Recognition of the ADAM20 peptidase domain by a nanobody

A metalloprotease cleft confronts a binder with exposed backbone, histidines, charged groups and nonpolar patches at close quarters, and whatever enters must compensate for the water it displaces. The target here is the peptidase M12B domain of human disintegrin and metalloproteinase domain-containing protein 20 (ADAM20).

Target sequence: RFVELVVVVDNIRYLFSQSNATTVQHEVFNVVNIVDSFYHPLEVDVILTGIDIWTASNPLPTSGDLDNVLEDFSIWKNYNLNNRLQHDVAHLFIKDTQGMKLGVAYVKGICQNPFNTGVDVFEDNRLVVFAITLGHELGHNLGMQHDTQWCVCELQWCIMHAYRKVTTKFSNCSYAQYWDSTISSGLCIQPPPY

Starting nanobody: EVQLVESGGGLVQPGGSLTLSCAASGFTFSLTAMAWYRQAPGKKRELVAGILSKGNTDYMDSVKGRFTISRDNAKNSVYLQMNSLRAEDTAVYYCARIAASSIGGGDYYDSWGQGTLVTVSS

Predicted structure:
């Protein structure tokens, strides 16, 4: 199955990358390729279909409560991306947040505007670590919940652990929840035409 | 305790109108996105309309122009105005709280009500 992802990068993250749009584009491409590799065992291809970078200023506040940022981004997307770039889901990469959250996403929101969004905190240059954040929040968009004590993980922790852990694997719970979501609501992410 | 109580369903003729209401409690309604889903017999539950806490809306294609979702944050209520009803709109309609989940944050919990039946029949 294909998931068409558009990434928007906020002004603060752009400035952190020395105001170099080419650097930002390479970072985004590399992160999405890492996330795509996490999803291959699920037979999901994550396809980056566009990058938008807020090079002048942020059109919405990005350093407050992440739930507010998520909703403001969903509103911005509706007026600024929905008629311009094809996407199943859109994610906003920001530099900074206050508090313990590293990202936020609407659960089971894939392809269901206005709920097909997430926000991810890209706080430094550790691309694999950030890819875990993005992979986790995209998992929420696809209907995955946080792992429980009953979930079986090849490693000590998997991507859908409630707190970020160094891992590249999804648990058996994540597989089941994704598959159930595909049956019930994943109409826009079609299998390859075979 | 999260509670969502739908009302306003009933029997209506094709071309008629109904207003569904949903009273919400047990969470900060004014900061929470809401939606209406429906489920017809033998079919999967489908998203009909969604509304963000700030009032922005969207609709499934088959109801655009006929249905209007709205909210009243002072009354902790969300509404679905259904006009020009068709036989294919017959379903149980559910009010839902739309949850966002966070790495490094709290657990996710789905919430929806018991539903209200809408029957469109001549």
């Amino acid at each position: 199955r294909f998931v068409e992802l558009v990434v928007v990068v906020d002004n603060i993250r752009y400035l952190f990358s020395q105001s170099n749009a080419t650097t930002v584009q390479h970072e985004v491409f590399n992160v999405v390729n890492i996330v795509d590799s996490f999803y291959h065992p699920l037979e999901v291809d994550v396809i980056l279909t566009g990058i938008d970078i807020w090079t002048a200023s942020n059109p919405l506040p990005t350093s407050g409560d992440l739930d507010n940022v998520l909703e403001d981004f969903s509103i911005w997307k509706n007026y600024n991306l929905n008629n311009r770039l094809q996407h199943d889901v859109a994610h906003l990469f920001i530099k900074d947040t206050q508090g313990m959250k590293l990202g936020v996403a609407y659960v089971k929101g894939i392809c269901q505007n206005p709920f097909n969004t997430g926000v991810d905190v890209f706080e430094d240059n550790r691309l694999v670590v950030f890819a875990i954040t993005l992979g986790h929040e995209l998992g929420h968009n696809l209907g995955m919940q946080h792992d429980t004590q009953w979930c079986v993980c090849e490693l000590q922790w998997c991507i859908m652990h409630a707190y970020r852990k160094v891992t590249t694997k999804f648990s058996n719970c994540s597989y089941a929840q994704y598959w159930d979501s595909t049956i019930s609501s994943g109409l826009c992410i079609q299998p390859p035409p075979y | 305790e999260v509670q969502l109580v739908e009302s306003g369903g009933g029997l209506v003729q094709p071309g008629g109108s109904l207003t569904l209401s949903c009273a919400a409690s047990g969470f900060t309604f004014s900061l929470t996105a809401m939606a209406w889903y429906r489920q017809a017999p033998g079919k999967k539950r489908e998203l009909v309309a969604g509304i963000l806490s700030k009032g922005n809306t969207d609709y499934m294609d088959s109801v655009k122009g006929r249905f209007t979702i709205s909210r009243d944050n002072a009354k902790n209520s969300v509404y679905l105005q259904m006009n020009s009803l068709r036989a294919e709109d017959t379903a149980v309609y559910y009010c839902a709280r739309i949850a966002a989940s966070s790495i490094g944050g709290g657990d996710y919990y789905d919430s929806w009500g018991q539903g209200t039946l809408v029957t469109v029949s001549s």

Numbering runs sequentially along each chain and follows no antibody scheme. All structures, and the effect attributed to each replacement, come from computational prediction and have not been measured.

In the starting model, binder CDR3 residues Ile98 to Gly104 run through the cleft, pairing with the target's backbone and passing its zinc-site histidines, His136, His140 and His146. CDR2 meets the target helix bearing Glu71, while CDR1 and the framework approach target Phe115. Each trial alters the incumbent, the best design so far, and replacements carry forward only when the variant ranks higher.

1. S102A and Y108L, both in CDR3, leave the ranking about the same. Binder Ala102 gives up the serine's hydrogen bond to the backbone of target Gly103 and gains contact with target Val104, possibly an even exchange. Binder position 108 only grazes the target with either side chain.

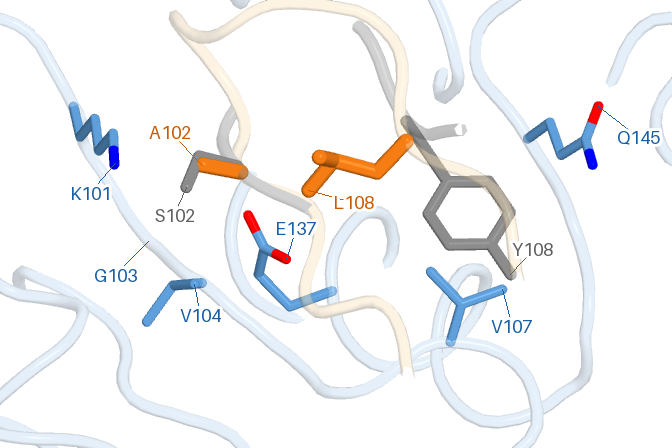
S102A and Y108L near target Lys101, Gly103, Val104 and Gln145, with old side chains gray, new ones orange and target residues blue. Here and below, any dashes link polar atoms that lie close in one sampled model; a bond that most other predictions lack is treated as absent in the text.

2. I103S, in CDR3, underperforms in silico. The isoleucine nestles among target Leu102, Gly103, His136, Tyr163 and Arg164. Serine preserves the backbone hydrogen bonds but rests only against His136, which suggests that it leaves a pocket underfilled.

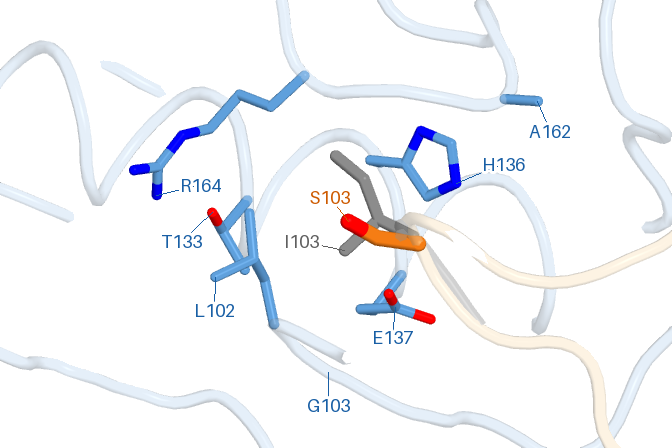
I103S among target Leu102, His136, Glu137 and Arg164.

3. Y108E and D110N, in CDR3, are predicted to boost binding greatly, and both enter the incumbent. Binder Asp110 has no stable partner, whereas Asn110 hydrogen-bonds to the backbone of target Val107; binder Glu108 stays peripheral. An amide can donate a hydrogen bond where a carboxylate cannot, a plausible advantage, although this trial does not separate the replacements.

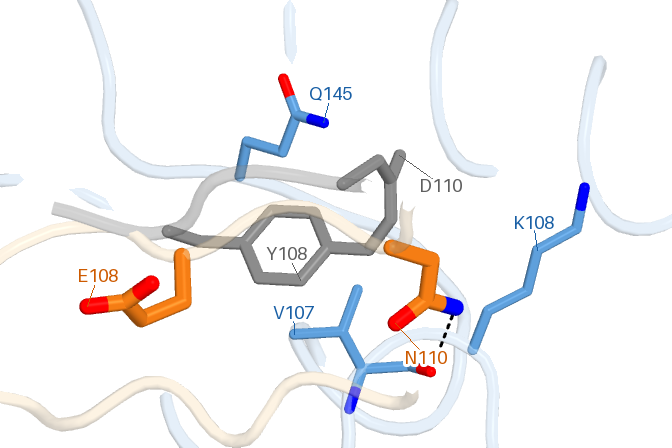
D110N and Y108E beside target Val107, Lys108 and Gln145.

4. The CDR3 pair I98V and I103H ranks lower. Binder Val98 retains the contacts with target Tyr106 and Phe115, and His103 adds hydrogen bonds to target Thr133, His136 and Arg164. Burying a polar ring may cost more than those bonds repay, though the shorter valine could also contribute.

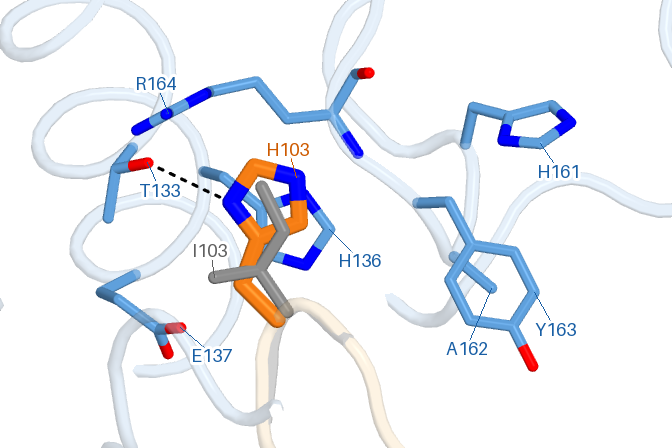
I103H among target Thr133, His136, Tyr163 and Arg164.

5. E108L is slightly disfavored by the calculation. Both side chains merely brush target Val107, and leucine also skims target Gln145, so the contacts offer no clear explanation. The small cost of losing the glutamate suggests that binder Asn110 supplies much of the gain in trial 3.

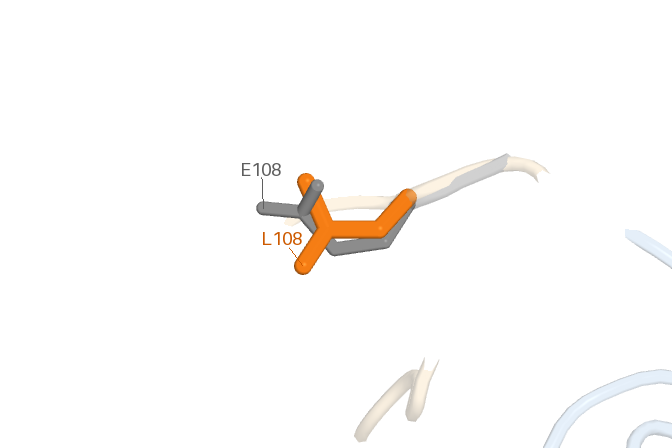
E108L, with no target residue close enough to be drawn.

6. A99V with G105S, in CDR3, is predicted to diminish binding. Binder Val99 keeps the backbone pairing with target Val107 and now leans on that residue, while Ser105 bonds through its backbone to target His146. Binder Ile98 and Ile103 lose contacts, however, so added bulk at either site may displace the loop.

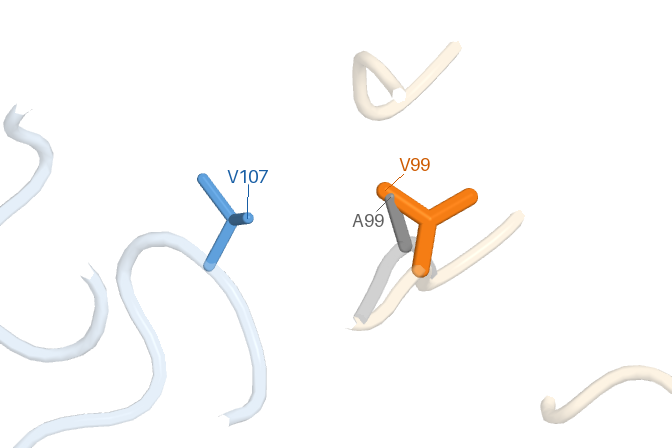
A99V beside target Val107.

7. With I103T, the design ranks lower. Threonine forms side-chain hydrogen bonds to target His136 and Glu137 but loses much of the isoleucine's packing, including that against target Thr133 and Tyr163. Polar bonds appear to be a poor substitute for nonpolar volume here.

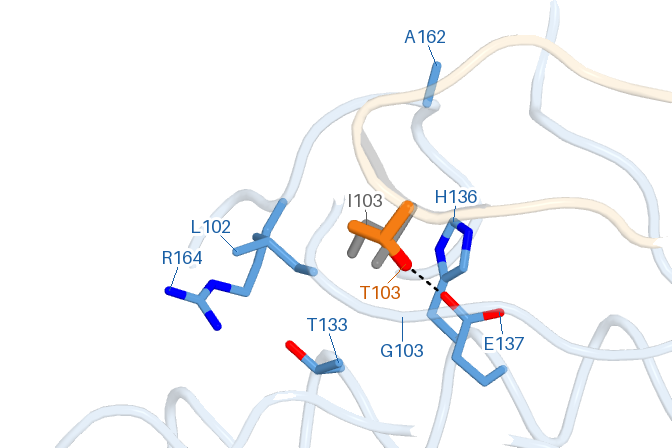
I103T among target Leu102, Thr133, His136 and Glu137.

8. I103M makes no appreciable difference to the ranking, and isoleucine stays. Methionine likewise lies against target Leu102, Thr133, His136 and Arg164, reaching Ile132 while losing Tyr163. The pocket seems to accept another shape if the side chain is sizable and nonpolar.

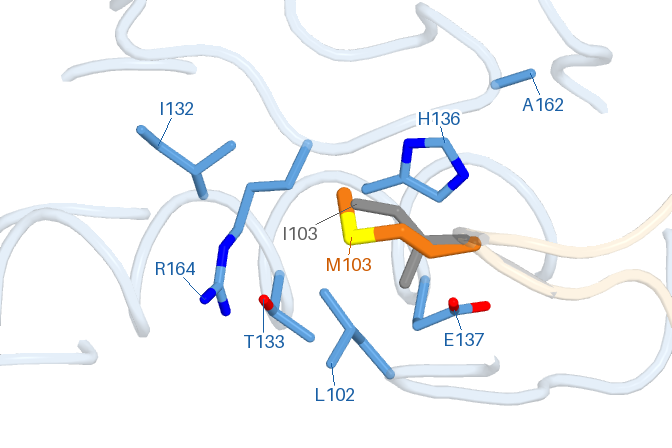
I103M among target Leu102, Ile132, Thr133 and His136.

9. K54R, in CDR2, ranks level with the incumbent. Arginine preserves the lysine's salt bridge to target Asp72, adds one to Glu71 and hydrogen-bonds to Asn68 on the same chain. These additions bring no computed benefit, perhaps because water competes for the same groups.

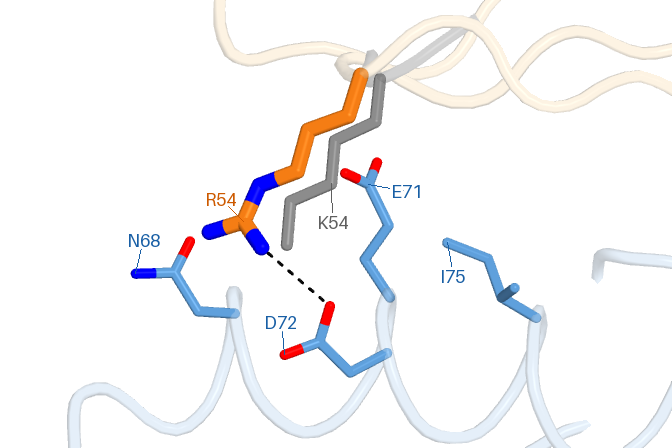
K54R near target Asn68, Glu71, Asp72 and Ile75.

10. G106P and D107N, in CDR3, together outperform the incumbent in silico and are carried forward. Binder Asn107 keeps the aspartate's bond to the backbone of target His146 and exchanges a bond to that side chain for one to target Gln145. Binder Pro106, like the glycine, hardly meets the target but may stiffen the loop. Either replacement could account for the gain.

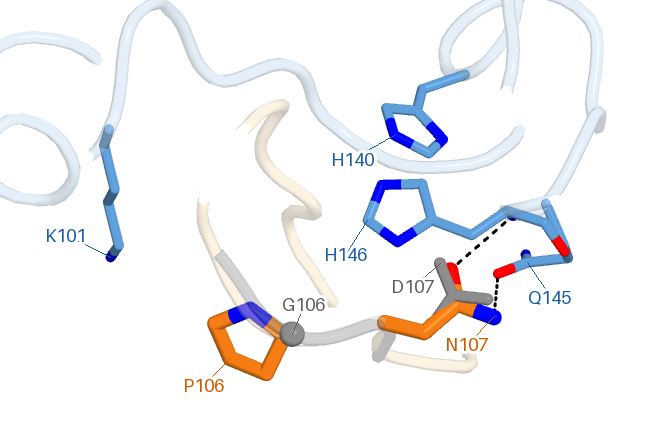
D107N and G106P near target Lys101, His140, Gln145 and His146.

11. S102A, now on its own, is neutral in the calculation and is not retained. The hydroxyl's bond to target Gly103 again gives way to contact with target Val104, while the binder's backbone bond to target His146 persists. The hydroxyl therefore appears dispensable.

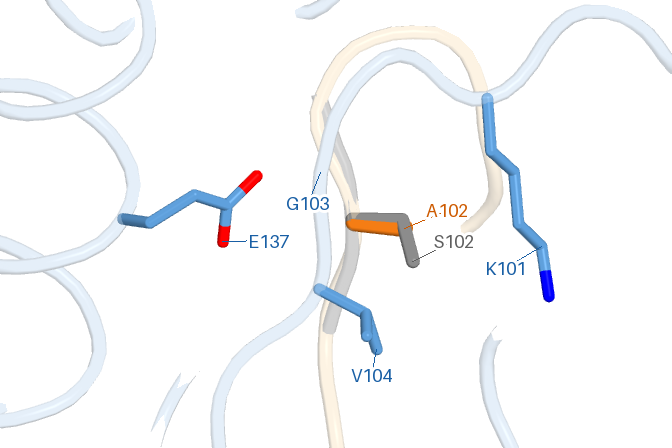
S102A beside target Lys101, Gly103 and Val104.

12. A35Y, in CDR1, ranks far lower. Both residues touch target Phe115, but with tyrosine present, binder Leu52 loses target Pro114 and Phe115, and binder Leu47 loses target Gln112. The likely cause is crowding: alanine leaves room for the target's ring, whereas tyrosine forces the nanobody to sit differently.

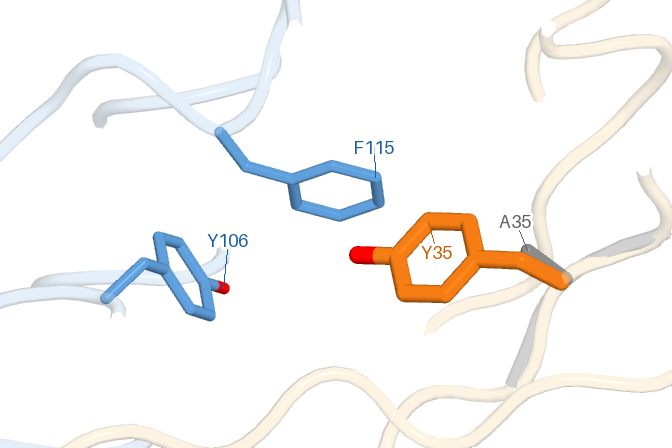
A35Y near target Tyr106 and Phe115, with the old binder laid onto the new pose.

13. S102N combined with N110F is disfavored by the calculation. Binder Phe110 lies against target Lys108 but cannot make the asparagine's bond to target Val107, and binder Asn102 loses the bond to target Gly103. Since alanine sheds the latter bond without penalty, suspicion falls on position 110, although the larger residue at 102 may share the cost.

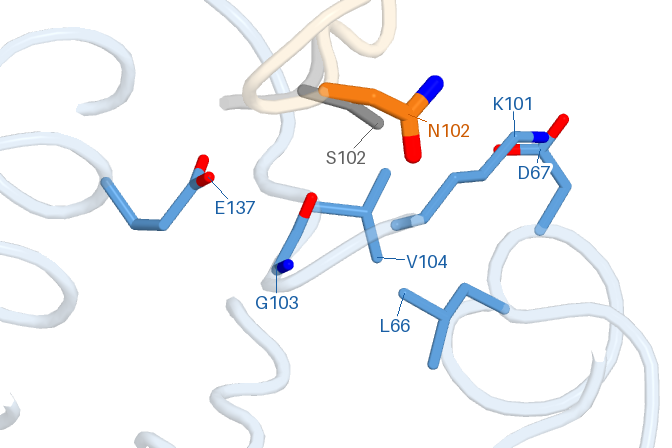
S102N near target Asp67, Lys101, Gly103 and Val104.

14. I98Y and A100V, in CDR3, underperform in silico. Both keep their contact with target Tyr106; the tyrosine also reaches target Gly109 and the Lys108 backbone, and the valine reaches target Leu70 and Val104. These richer contacts do not explain the decline, though the extra bulk may strain the loop's fit.

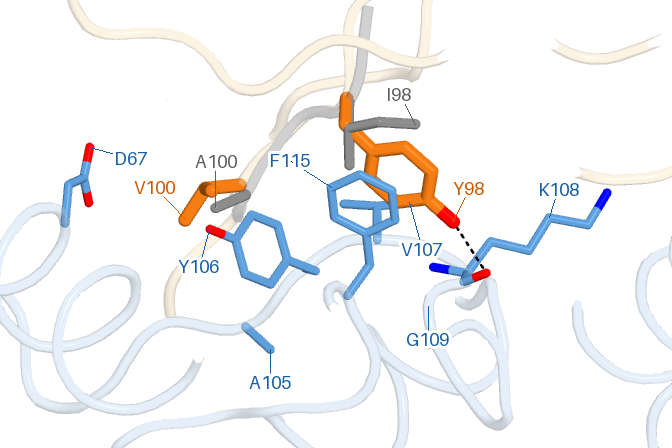
A100V and I98Y near target Tyr106, Lys108, Gly109 and Phe115.

15. K54S leaves predicted binding essentially unchanged, and lysine stays. Serine forfeits the salt bridge to target Asp72 and only skims target Glu71 and Ile75. Together with the arginine result, this implies that charge pairing at binder position 54 contributes little.

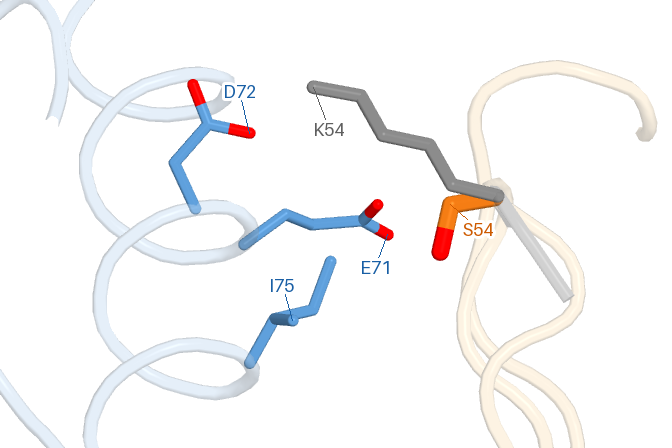
K54S beside target Glu71, Asp72 and Ile75.

16. A99S and I103G are predicted to diminish binding. Binder Ser99 maintains the backbone pairing with target Val107, whereas glycine surrenders all of the isoleucine's packing. An emptied pocket would agree with trial 2, though the effect of Ser99 is not isolated.

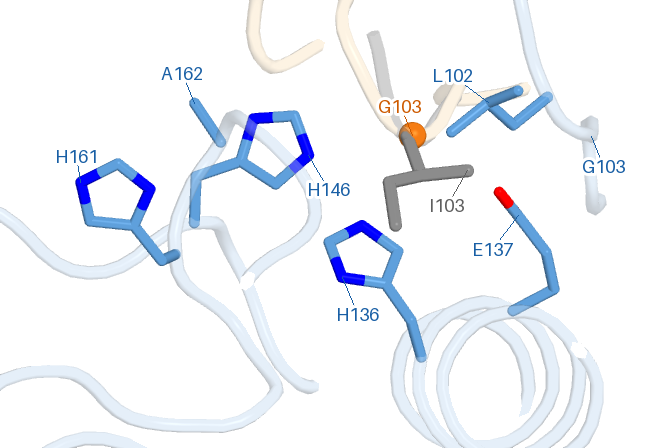
I103G among target Leu102, Gly103, His136 and Glu137.

17. Y109G, in CDR3, ranks about even with the incumbent and is set aside. The tyrosine rests on target Gln145, which glycine scarcely reaches. Removing a whole ring at no evident cost suggests that this contact is incidental.

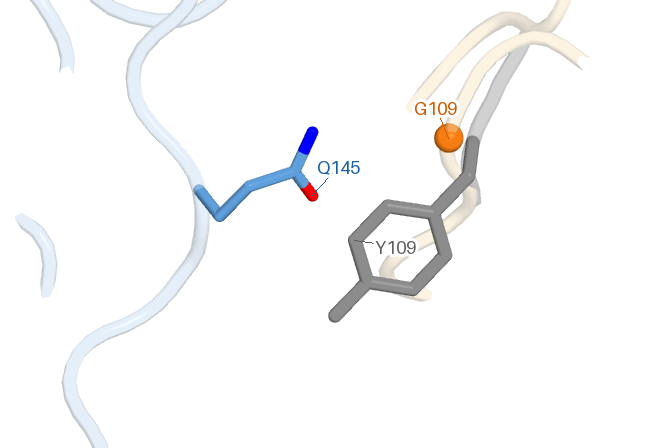
Y109G beside target Gln145.

18. I103L is slightly favored by the calculation and joins the incumbent. Leucine keeps the backbone bonds and the packing against target Leu102, Thr133, His136, Tyr163 and Arg164, but no longer presses on target Glu137. Its branch point, farther from the backbone, may fit more comfortably, although such similar contacts cannot settle the reason.

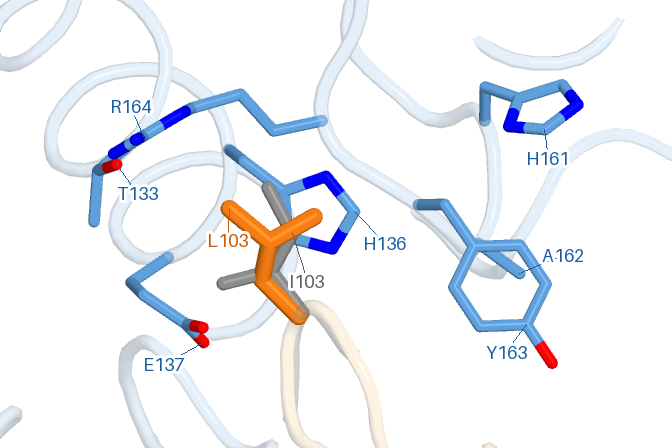
I103L among target Thr133, His136, Glu137, Tyr163 and Arg164.

The best design overall carries I103L, G106P, D107N, Y108E and D110N. It ranks far higher than the starting nanobody, and its interface is predicted with confidence.

Final sequence: EVQLVESGGGLVQPGGSLTLSCAASGFTFSLTAMAWYRQAPGKKRELVAGILSKGNTDYMDSVKGRFTISRDNAKNSVYLQMNSLRAEDTAVYYCARIAASSLGGPNEYNSWGQGTLVTVSS

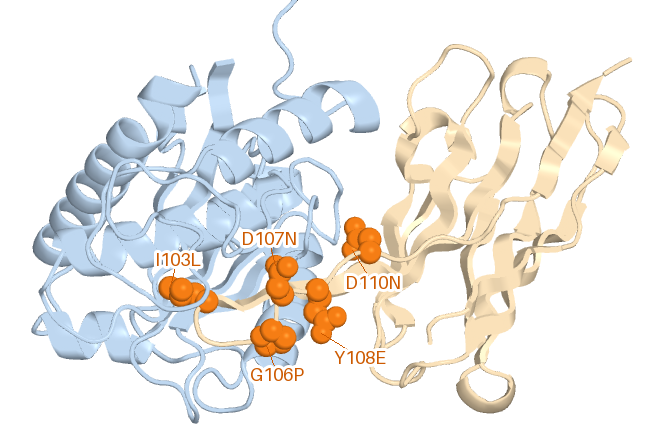
The whole final complex, with the target pale blue, the binder pale orange and side chains that differ from the start as orange spheres.

For this target, the predictions favor a CDR3 that pairs backbone to backbone along the cleft and places a sizable nonpolar side chain at binder position 103, beside target Thr133 and His136. Leucine is marginally preferred, with isoleucine and methionine close behind; every variant with a small or polar residue there ranks lower. They also favor binder Asn110, bonded to the backbone of target Val107, the binder pair Pro106 and Asn107 near target Gln145 and His146, and, weakly, glutamate over leucine at binder position 108.

Around target Phe115, the preferred surface is a nonpolar cradle of binder Ala33, Ala35, Leu47, Leu52 and Ile98, where bulk at position 35 is the clearest thing to avoid. Enlarging binder residues 98 to 100 also looks unfavorable, although that evidence comes only from paired replacements. The binder's charge at 54, hydroxyl at 102 and ring at 109 each appear optional, and additional contacts alone do not assure stronger predicted binding.